# Reworking a nanobody against a YciI family protein

The target is a YciI family protein from Mucilaginibacter. Every structure here, and every effect on binding, is an estimate from computed models; none has been tested in the laboratory.

Target sequence: MTPVSAYKEPHHVMLVFEEKETVNPQHTCINERVNYYENLKNRGKVLLSGNFWNQAHDFIIVYVSSDTELEQIIDNDPAVRNNLLELVKAMPF
Starting nanobody, with both chains numbered sequentially from their first residue: QVQLVESGGGLVRTGGSLRLSCAASGSPGIKYVFKWYRQAPGLQREWIATIGRRKIIFYASSVEGRFTGSRENEETVYLYLNNLEPEDTAVYYCEVSIIATDESYWGQGTQVTVSS

Modelled complex:
Amino acid sequence: MTPVSAYKEPHHVMLVFEEKETVNPQHTCINERVNYYENLKNRGKVLLSGNFWNQAHDFIIVYVSSDTELEQIIDNDPAVRNNLLELVKAMPF
Amino acid sequence: QVQLVESGGGLVRTGGSLRLSCAASGSPGIKYVFKWYRQAPGLQREWIATIGRRKIIFYASSVEGRFTGSRENEETVYLYLNNLEPEDTAVYYCEVSIIATDESYWGQGTQVTVSS
């Protein structure tokens, strides 16, 4: 039986990322990440996206219809894939 | 294709604690998100917690502060049930979803009974 749950409905999540240590500056993916979130924004999946100048933390507010979609967005983030940022908090609202 | 093993239920007095566990087994490399639900007799199944990868842990307001989820690794999660009340009596279910495909698998459930 498939249960009915409030978390199966579309909702917002604030994602907070922190820089990981890196010794290779060629692992920058700023432009790829900007394009990634701009594409998501155009599809209605990002409420707020932006570049934070020289931040140890940044955040993205996403709009998702499932927990698997949330995980897919995080997993495919270029900075996460390149081990440059790690997710440190996810807050649904 | 994915097997779930749930455990940890039982009988406990009001104010007591239990630890539920859920372990998924499937092909190596599969990434999962886990959810906990409960269903009391005569009621609809209620979502109570989501335990995702990394720092993703969400709770229903009915259990927040009393229940704590944790993830041991990519295949195993726990739900710590603290300060249990008779209203927490239910069958507790684990659902696991494959992140890449959104396919879901359910455990058979484990009974939690809270006595006064």
């Amino acid at each position: 039986m498939t249960p009915v749950s409030a978390y199966k409905e579309p909702h917002h999540v604030m994602l907070v990322f922190e820089e990981k240590e890196t010794v290779n500056p060629q692992h920058t993916c700023i432009n790829e990440r900007v394009n990634y979130y701009e594409n998501l924004k155009n599809r209605g999946k990002v409420l707020l996206s932006g570049n934070f100048w020289n931040q140890a933390h940044d955040f993205i507010i996403v709009y998702v219809s499932s927990d698997t979609e949330l995980e897919q967005i995080i997993d495919n983030d270029p900075a996460v894939r390149n081990n440059l940022l790690e997710l440190v908090k996810a807050m649904p609202f | 294709q994915v097997q779930l093993v749930e455990s940890g239920g039982g009988l406990v007095r009001t104010g007591g604690s239990l630890r539920l566990s859920c372990a998924a087994s499937g092909s190596p490399g599969i990434k999962y998100v886990f959810k906990w639900y409960r269903q009391a007799p005569g009621l609809q199944r209620e979502w109570i917690a989501t335990i995702g990868r990394r720092k993703i842990i969400f709770y229903a307001s009915s259990v927040e502060g009393r229940f704590t989820g944790s993830r041991e690794n990519e295949e195993t999660v726990y739900l710590y049930l603290n300060n249990l009340e008779p209203e927490d009596t239910a069958v507790y279910y684990c659902e696991v979803s494959i992140i890449a495909t959104d396919e879901s698998y359910w455990g058979q459930g484990t009974q939690v009974t809270v006595s006064s």

## Glycine 52 to tyrosine, arginine 53 to serine

We began in CDR2, with glycine 52 to tyrosine and arginine 53 to serine. This pair was predicted to make the nanobody bind the target worse, so the parent stayed as it was. In the parent, binder Arg53 formed a salt bridge with target Asp75, and its backbone hydrogen-bonded to target Glu71. Ser53 still reached Glu71 but, being uncharged, could not replace the salt bridge. Tyr52 gained a hydrogen bond to target His11 and packed against Leu70 and Pro92. The whole binder had also settled differently, so the blame can't be divided.

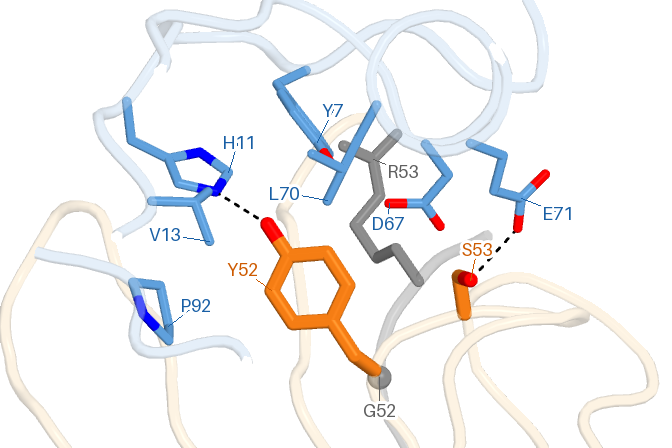
Glycine 52 to tyrosine and arginine 53 to serine, with the old side chains in gray, the new ones in orange and target residues including His11, Leu70, Glu71 and Pro92 in blue. Only one of the repeated predictions is pictured each time, with dashes for its possible hydrogen bonds; the description keeps to bonds found in a majority of the models.

## Arginine 53 to histidine, arginine 54 to serine

The next step changed neighboring CDR2 residues: arginine 53 to histidine and arginine 54 to serine. The predicted effect on binding was detrimental, and the parent was kept. Both parent arginines had formed salt bridges with target Asp75, and Arg54 also lay against Ile74 and Leu87. His53 kept the backbone hydrogen bond to target Glu71, and Ser54 made new hydrogen bonds there, but the Asp75 salt bridges were gone. Losing that charge pairing probably mattered, though the pair doesn't show which mutation cost more.

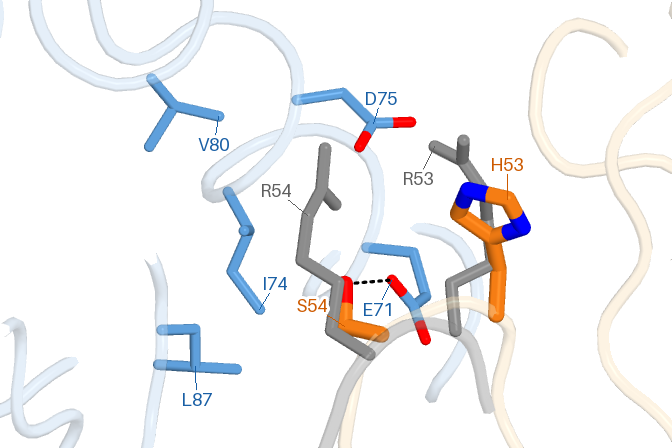
Arginine 53 to histidine and arginine 54 to serine, near target Glu71, Ile74, Asp75, Val80 and Leu87.

## Lysine 55 to glutamine, phenylalanine 58 to methionine

Still in CDR2, this step combined lysine 55 to glutamine with phenylalanine 58 to methionine. The models computed weaker binding to the target, and the parent held. Phe58 had rested on target Tyr7, Leu70, Ala90 and Pro92; Met58 kept only Pro92. Lys55 had lain along target Val88, where Gln55 found no lasting contact. The likely reason is lost nonpolar contact, with both positions possibly contributing.

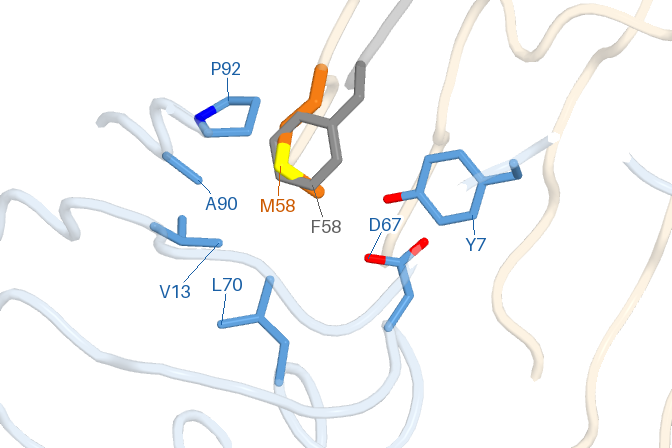
Phenylalanine 58 to methionine, with target Tyr7, Val13, Asp67, Leu70, Ala90 and Pro92.

## Arginine 54 to isoleucine, isoleucine 98 to histidine, isoleucine 99 to glutamate

Here CDR2 carried arginine 54 to isoleucine, while CDR3 carried isoleucine 98 to histidine and isoleucine 99 to glutamate. The combination was predicted to make the nanobody bind the target far worse, and it was dropped. The model gave no trustworthy placement, so we can discuss only what was at stake. Ile99 had packed against target Glu71, with its backbone hydrogen-bonded to Gln72. A glutamate there would bring negative charge toward an acidic neighbor, a plausible source of repulsion. Ile98 had made only slight contact with Thr68.

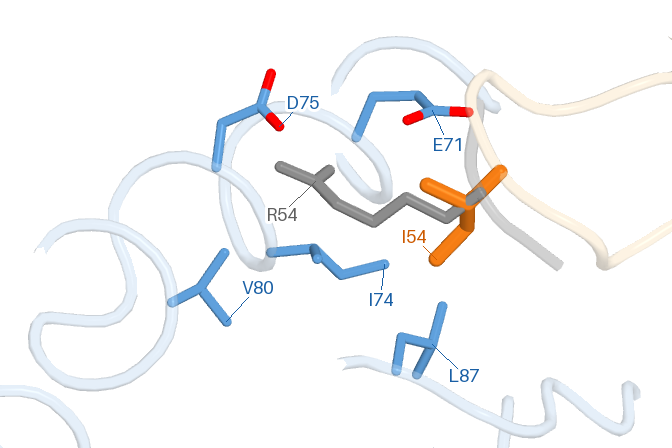
Arginine 54 to isoleucine, laid onto the earlier design's pose beside target Glu71, Ile74, Asp75, Val80 and Leu87.

## Lysine 55 to tyrosine, isoleucine 99 to asparagine

This step paired lysine 55 to tyrosine in CDR2 with isoleucine 99 to asparagine in CDR3. The predicted effect on binding was strongly detrimental, and the parent was unchanged. Again the binder could not be placed reliably. Asparagine is polar where isoleucine had offered a greasy surface to target Glu71, which may have hurt, but Tyr55 changed at the same time and its share is unknown.

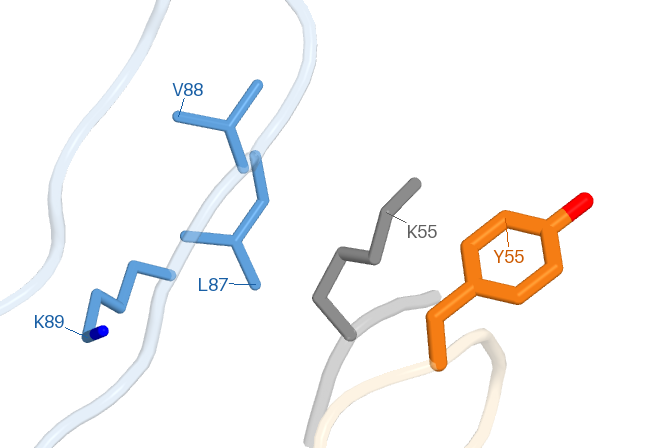
Lysine 55 to tyrosine, laid onto the earlier design's pose near target Leu87, Val88 and Lys89.

## Arginine 54 to leucine, isoleucine 99 to glutamate

Next came arginine 54 to leucine in CDR2 and, once more, isoleucine 99 to glutamate in CDR3. Computed for this pair: much weaker binding to the target, so nothing was carried forward. The modeled position was unreliable here too. Leucine could in principle lie against target Ile74 and Leu87, but it has no charge to offer Asp75. Glutamate 99 again risked repulsion from Glu71, and the two effects remain tangled.

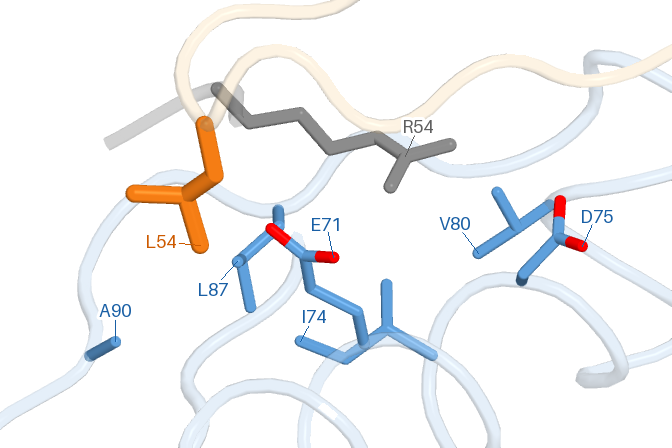
Arginine 54 to leucine, with target Glu71, Ile74, Asp75, Val80, Leu87 and Ala90.

## Arginine 53 to asparagine, phenylalanine 58 to leucine, tyrosine 59 to aspartate

All three mutations fell in CDR2: arginine 53 to asparagine, phenylalanine 58 to leucine and tyrosine 59 to aspartate. Together they were predicted to make the nanobody bind the target far worse, and the parent remained. No dependable arrangement emerged. Asn53 lacked the charge for target Asp75, and Leu58 lacked the aromatic ring that had covered Tyr7, Leu70, Ala90 and Pro92. Tyr59 had no steady contact to lose.

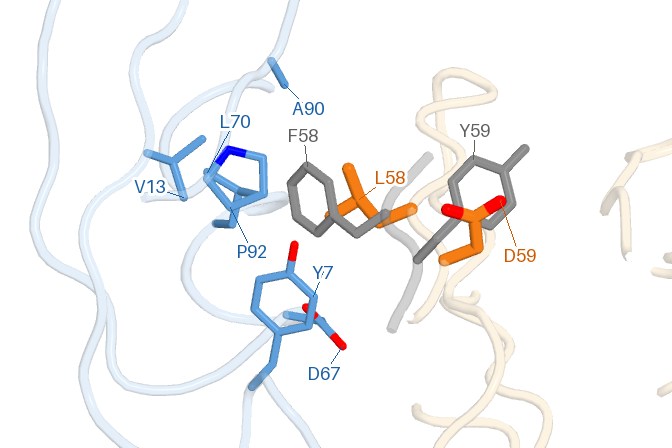
Phenylalanine 58 to leucine and tyrosine 59 to aspartate, around target Tyr7, Val13, Asp67, Leu70, Ala90 and Pro92.

## Glycine 52 to phenylalanine, phenylalanine 58 to serine, aspartate 102 to phenylalanine

This step took glycine 52 to phenylalanine and phenylalanine 58 to serine in CDR2, plus aspartate 102 to phenylalanine in CDR3. Its predicted effect on binding was severely detrimental, and it was discarded. The pose could not be trusted. Serine is small and polar, a poor substitute for a ring on a nonpolar patch, and Phe102 could not keep the side-chain hydrogen bond that Asp102 had made to target Thr68. Either loss could have contributed.

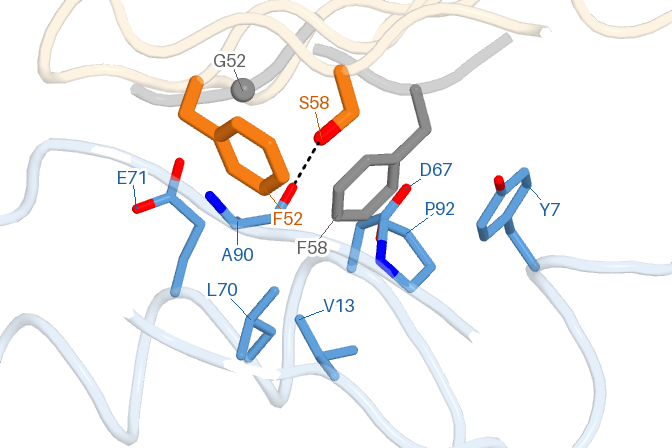
Phenylalanine 58 to serine and glycine 52 to phenylalanine, near target Tyr7, Val13, Asp67, Leu70, Glu71, Ala90 and Pro92.

## Phenylalanine 58 to tryptophan, tyrosine 59 to histidine, serine 97 to asparagine

Position 58 came up again, now as phenylalanine to tryptophan, with tyrosine 59 to histidine beside it and serine 97 to asparagine in CDR3. The models computed tighter binding to the target, and all three mutations entered the parent. Trp58 kept target Leu70, Ala90 and Pro92, gave up Tyr7, and reached Pro10 and Val13. Its side chain also hydrogen-bonded to the backbone of Ala90. The larger ring is the likeliest contributor, since His59 touched nothing steadily and Asn97 only grazed Thr68. Elsewhere, binder Thr50 lost its contact with Asp67, while Lys35 packed there.

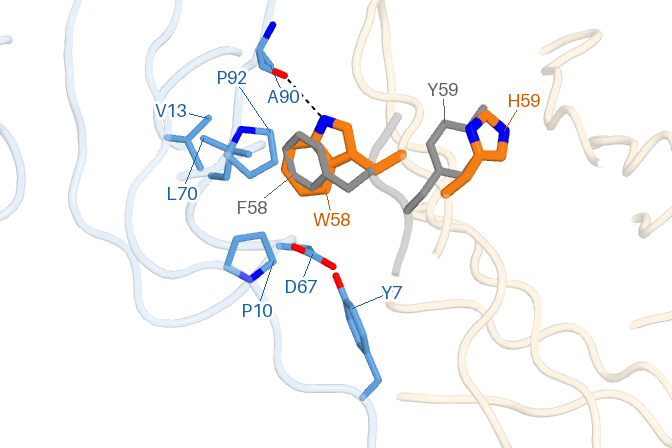
Phenylalanine 58 to tryptophan and tyrosine 59 to histidine, with target Tyr7, Pro10, Val13, Asp67, Leu70, Ala90 and Pro92.

## Lysine 55 to valine, isoleucine 99 to valine

On that new parent, lysine 55 became valine in CDR2 and isoleucine 99 became valine in CDR3. This pair was predicted to make the nanobody bind the target better, and it too was carried forward. Val55 packed on target Leu87 and Lys89 as well as Val88, a good match for a small nonpolar side chain. Val99 kept the contacts of Ile99. Binder Arg54 added a salt bridge to Glu71, while Lys35 lost one to Glu9. Position 55 showed the clearer local gain, but the mutations were not separated.

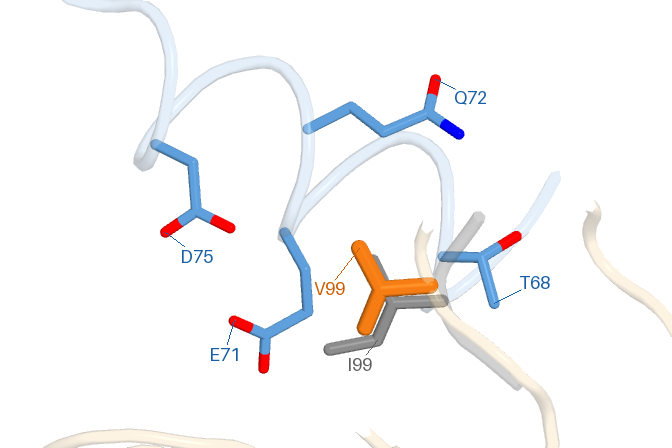
Isoleucine 99 to valine, beside target Thr68, Glu71, Gln72 and Asp75.

## Valine 33 to arginine, arginine 54 to methionine

Now CDR1 was included: valine 33 to arginine, with arginine 54 to methionine in CDR2. The predicted effect on binding was heavily detrimental, and the parent stood. Val33 had packed on target Asp67 and Glu71. Arg33 might have been expected to suit those acids, but no reliable pose showed it doing so. Met54, meanwhile, could not form the parent's salt bridges to Glu71 and Asp75, a probable part of the cost.

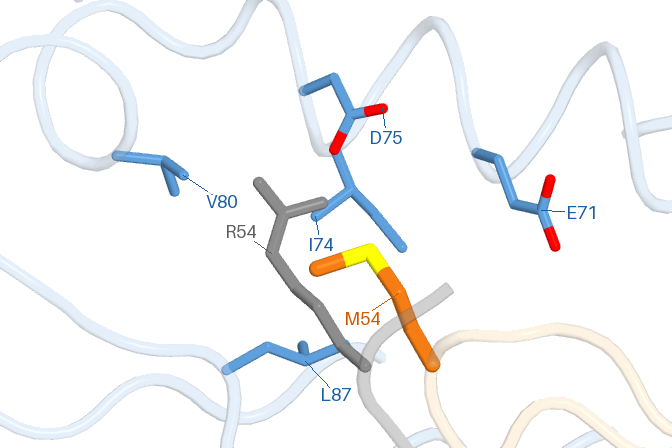
Arginine 54 to methionine, near target Glu71, Ile74, Asp75, Val80 and Leu87.

## Valine 33 to isoleucine, arginine 53 to lysine, isoleucine 56 to leucine

These were milder swaps: valine 33 to isoleucine in CDR1, with arginine 53 to lysine and isoleucine 56 to leucine in CDR2. Computed for the trio: far weaker binding to the target, and no change to the parent. Ile33 kept its neighbors and added target Thr68, and Lys53 kept the Asp75 salt bridge. Leu56, however, lost Leu70 and Ala90, and the pose shifted, costing Arg54 its link to Glu71 and Trp58 its contact with Val13. These losses fit the decline without identifying its origin.

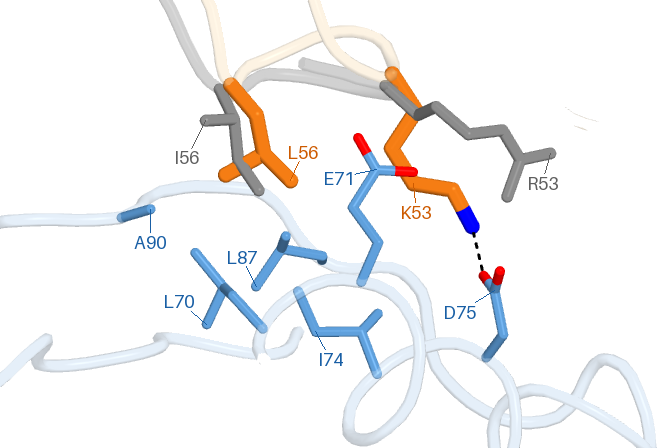
Isoleucine 56 to leucine and arginine 53 to lysine, with target Leu70, Glu71, Ile74, Asp75, Leu87 and Ala90.

## Glycine 29 to asparagine, valine 99 to isoleucine

This step put glycine 29 to asparagine in CDR1 and returned valine 99 to isoleucine in CDR3. The pair was predicted to make the nanobody bind the target about as well as before, so the parent was retained. Residue 29 had no steady contact in either form, and Ile99 kept both the packing on target Glu71 and the backbone hydrogen bond to Gln72. Valine and isoleucine are similar nonpolar side chains, which fits the small effect. Arg54 did lose its Glu71 salt bridge.

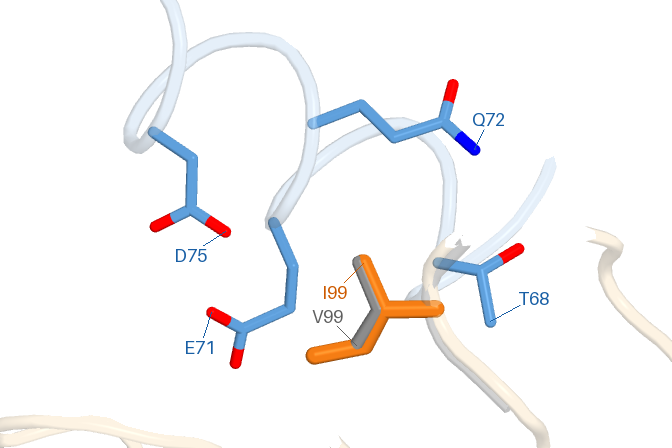
Valine 99 to isoleucine, near target Thr68, Glu71, Gln72 and Asp75.

## Arginine 54 to leucine, aspartate 102 to alanine

Arginine 54 to leucine returned, this time with aspartate 102 to alanine in CDR3. The predicted effect on binding was markedly detrimental, and the parent survived. No dependable pose was available. Leu54 removed the charge facing target Glu71 and Asp75, and Ala102 removed the group that had hydrogen-bonded to Thr68. Both losses are plausible causes.

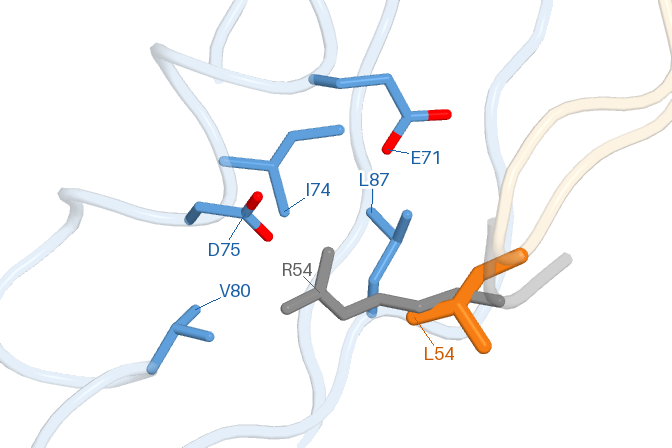
Arginine 54 to leucine, laid onto the earlier design's pose beside target Glu71, Ile74, Asp75, Val80 and Leu87.

## Valine 33 to arginine, aspartate 102 to tyrosine

Valine 33 to arginine was tried again, alongside aspartate 102 to tyrosine. The models computed much weaker binding to the target, and the parent was left alone. With no trustworthy placement, the contacts don't explain the result. Arg33 was certainly a larger, charged replacement for a compact nonpolar residue, and that may have disturbed the fit near target Asp67 and Glu71.

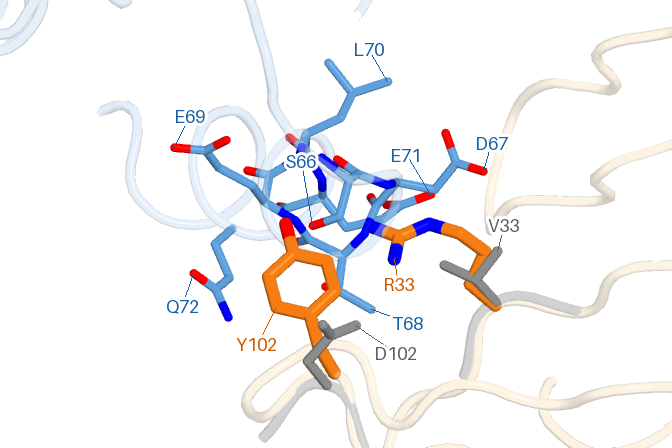
Valine 33 to arginine and aspartate 102 to tyrosine, laid onto the earlier design's pose near target Asp67, Thr68, Glu71 and Gln72.

## Glycine 52 to arginine, arginine 54 to lysine, isoleucine 56 to glutamate

Three CDR2 mutations came together: glycine 52 to arginine, arginine 54 to lysine and isoleucine 56 to glutamate. They were predicted to make the nanobody bind the target far worse, and they were rejected. In a different pose, Arg52 took over the old Arg54 contacts with target Glu71, Ile74, Asp75 and Leu87, while Lys54 paired with Glu18 and Glu86. Glu56 lost the nonpolar contacts of Ile56, a likely penalty for putting charge there. New salt bridges evidently did not compensate.

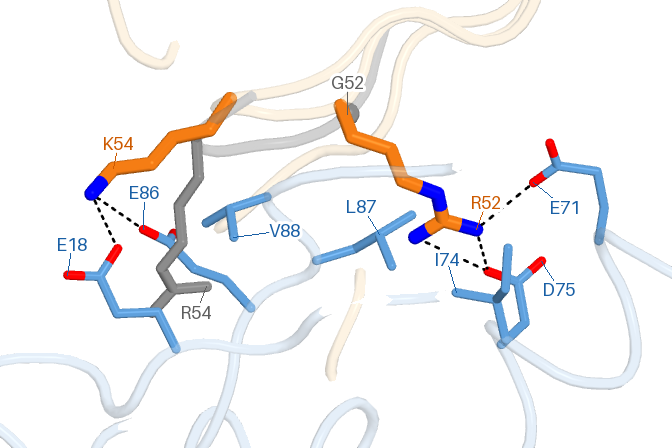
Arginine 54 to lysine and glycine 52 to arginine, with the old binder laid onto the new pose around target Glu18, Glu71, Asp75, Glu86 and Val88.

## Lysine 35 to tyrosine, isoleucine 56 to phenylalanine

This step changed lysine 35 to tyrosine in CDR1 and isoleucine 56 to phenylalanine in CDR2. The predicted effect on binding was strongly detrimental, and the parent persisted. Tyr35 replaced the salt bridge to target Asp67 with a hydrogen bond and moved from Tyr7 to Lys8. Phe56 kept Leu70 and Ala90 but exchanged Leu87 for Glu71. Loss of lysine's positive charge is a reasonable suspect, though the binder's Glu95 did gain a salt bridge to Lys8.

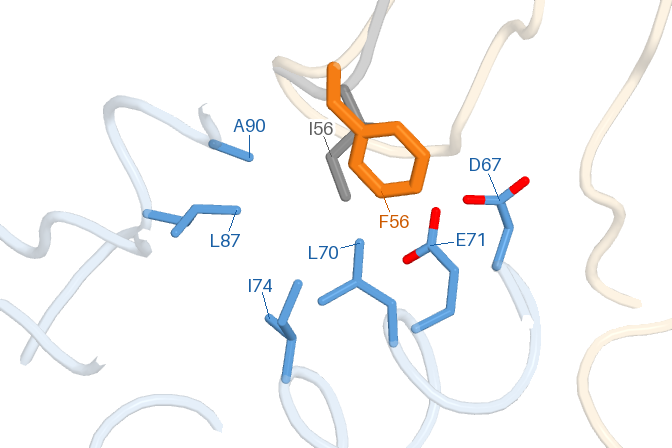
Isoleucine 56 to phenylalanine, with target Asp67, Leu70, Glu71, Ile74, Leu87 and Ala90.

## Arginine 54 to asparagine, valine 55 to glutamine, aspartate 102 to threonine

Next were arginine 54 to asparagine and valine 55 to glutamine in CDR2, with aspartate 102 to threonine in CDR3. Computed for this set: far weaker binding to the target, with the parent again preferred. This time the contacts were readable. Asn54 only brushed target Glu71, Ile74 and Asp75, Gln55 held nothing steadily, and Thr102 barely met Thr68. Lost charge and lost nonpolar packing together probably explain the drop.

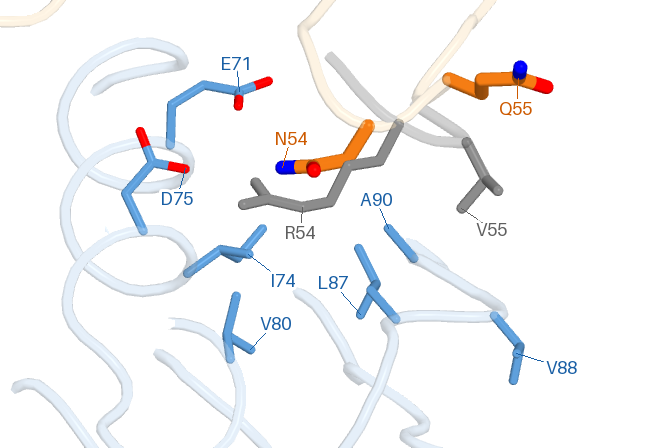
Arginine 54 to asparagine and valine 55 to glutamine, near target Glu71, Ile74, Asp75, Leu87, Val88 and Ala90.

## Glycine 52 to aspartate, valine 55 to isoleucine, asparagine 97 to threonine

This step joined glycine 52 to aspartate and valine 55 to isoleucine in CDR2 with asparagine 97 to threonine in CDR3. The trio was predicted to make the nanobody bind the target far worse, and the parent kept its place. The pose was not reliable. Asp52 put negative charge near target Glu71, so repulsion is a fair suspicion, but the other two changes cannot be cleared.

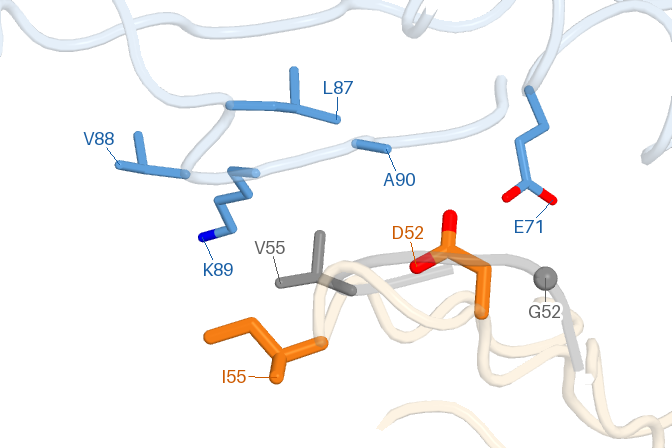
Valine 55 to isoleucine and glycine 52 to aspartate, beside target Glu71, Leu87, Val88, Lys89 and Ala90.

## The design that remained

The best design overall was the parent formed by the lysine 55 and isoleucine 99 to valine step. It combines Val55, Trp58, His59, Asn97 and Val99, and is predicted to bind better than the starting nanobody.

Final nanobody sequence: QVQLVESGGGLVRTGGSLRLSCAASGSPGIKYVFKWYRQAPGLQREWIATIGRRVIIWHASSVEGRFTGSRENEETVYLYLNNLEPEDTAVYYCEVNIVATDESYWGQGTQVTVSS

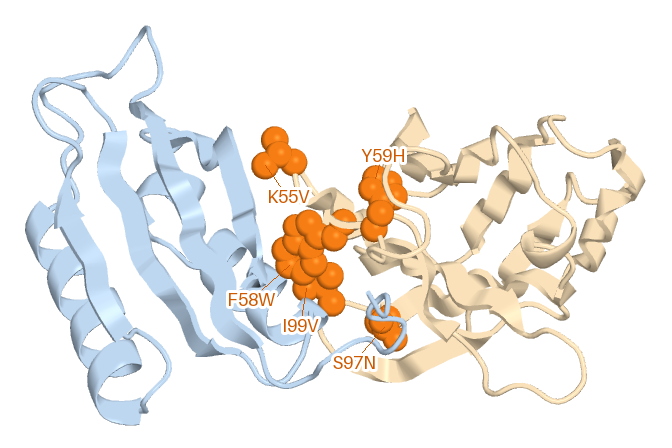
The whole final complex, with the target in pale blue, the binder in pale orange and the side chains that differ from the start as orange spheres.

## What this target wants from a binder

The predictions favor positive charge facing the target's acidic helix residues. Binder Arg53 and Arg54 meet Glu71 and Asp75, and Lys35 meets Asp67. No replacement tried at these positions improved the prediction, even where lysine preserved the charge at 53 or 54, although other mutations always came along.

Beside that charged region, the models favor nonpolar side chains. A broad aromatic residue suits position 58, where tryptophan covers Val13, Leu70, Ala90 and Pro92; methionine, leucine and serine all appeared in weaker combinations. Valine suits position 55 against Leu87 and Val88, and isoleucine suits 56. Compact nonpolar residues also look best at 33 and 99, with valine and isoleucine apparently interchangeable at 99.

Asp102 is worth keeping for its hydrogen bond to Thr68, and Gly52 is best left alone, since no side chain tried there helped. The predictions advise against acidic residues facing Glu71, and against polar ones on the nonpolar patch. Because mutations were mostly tested in company, these are preferences to test singly, not settled rules.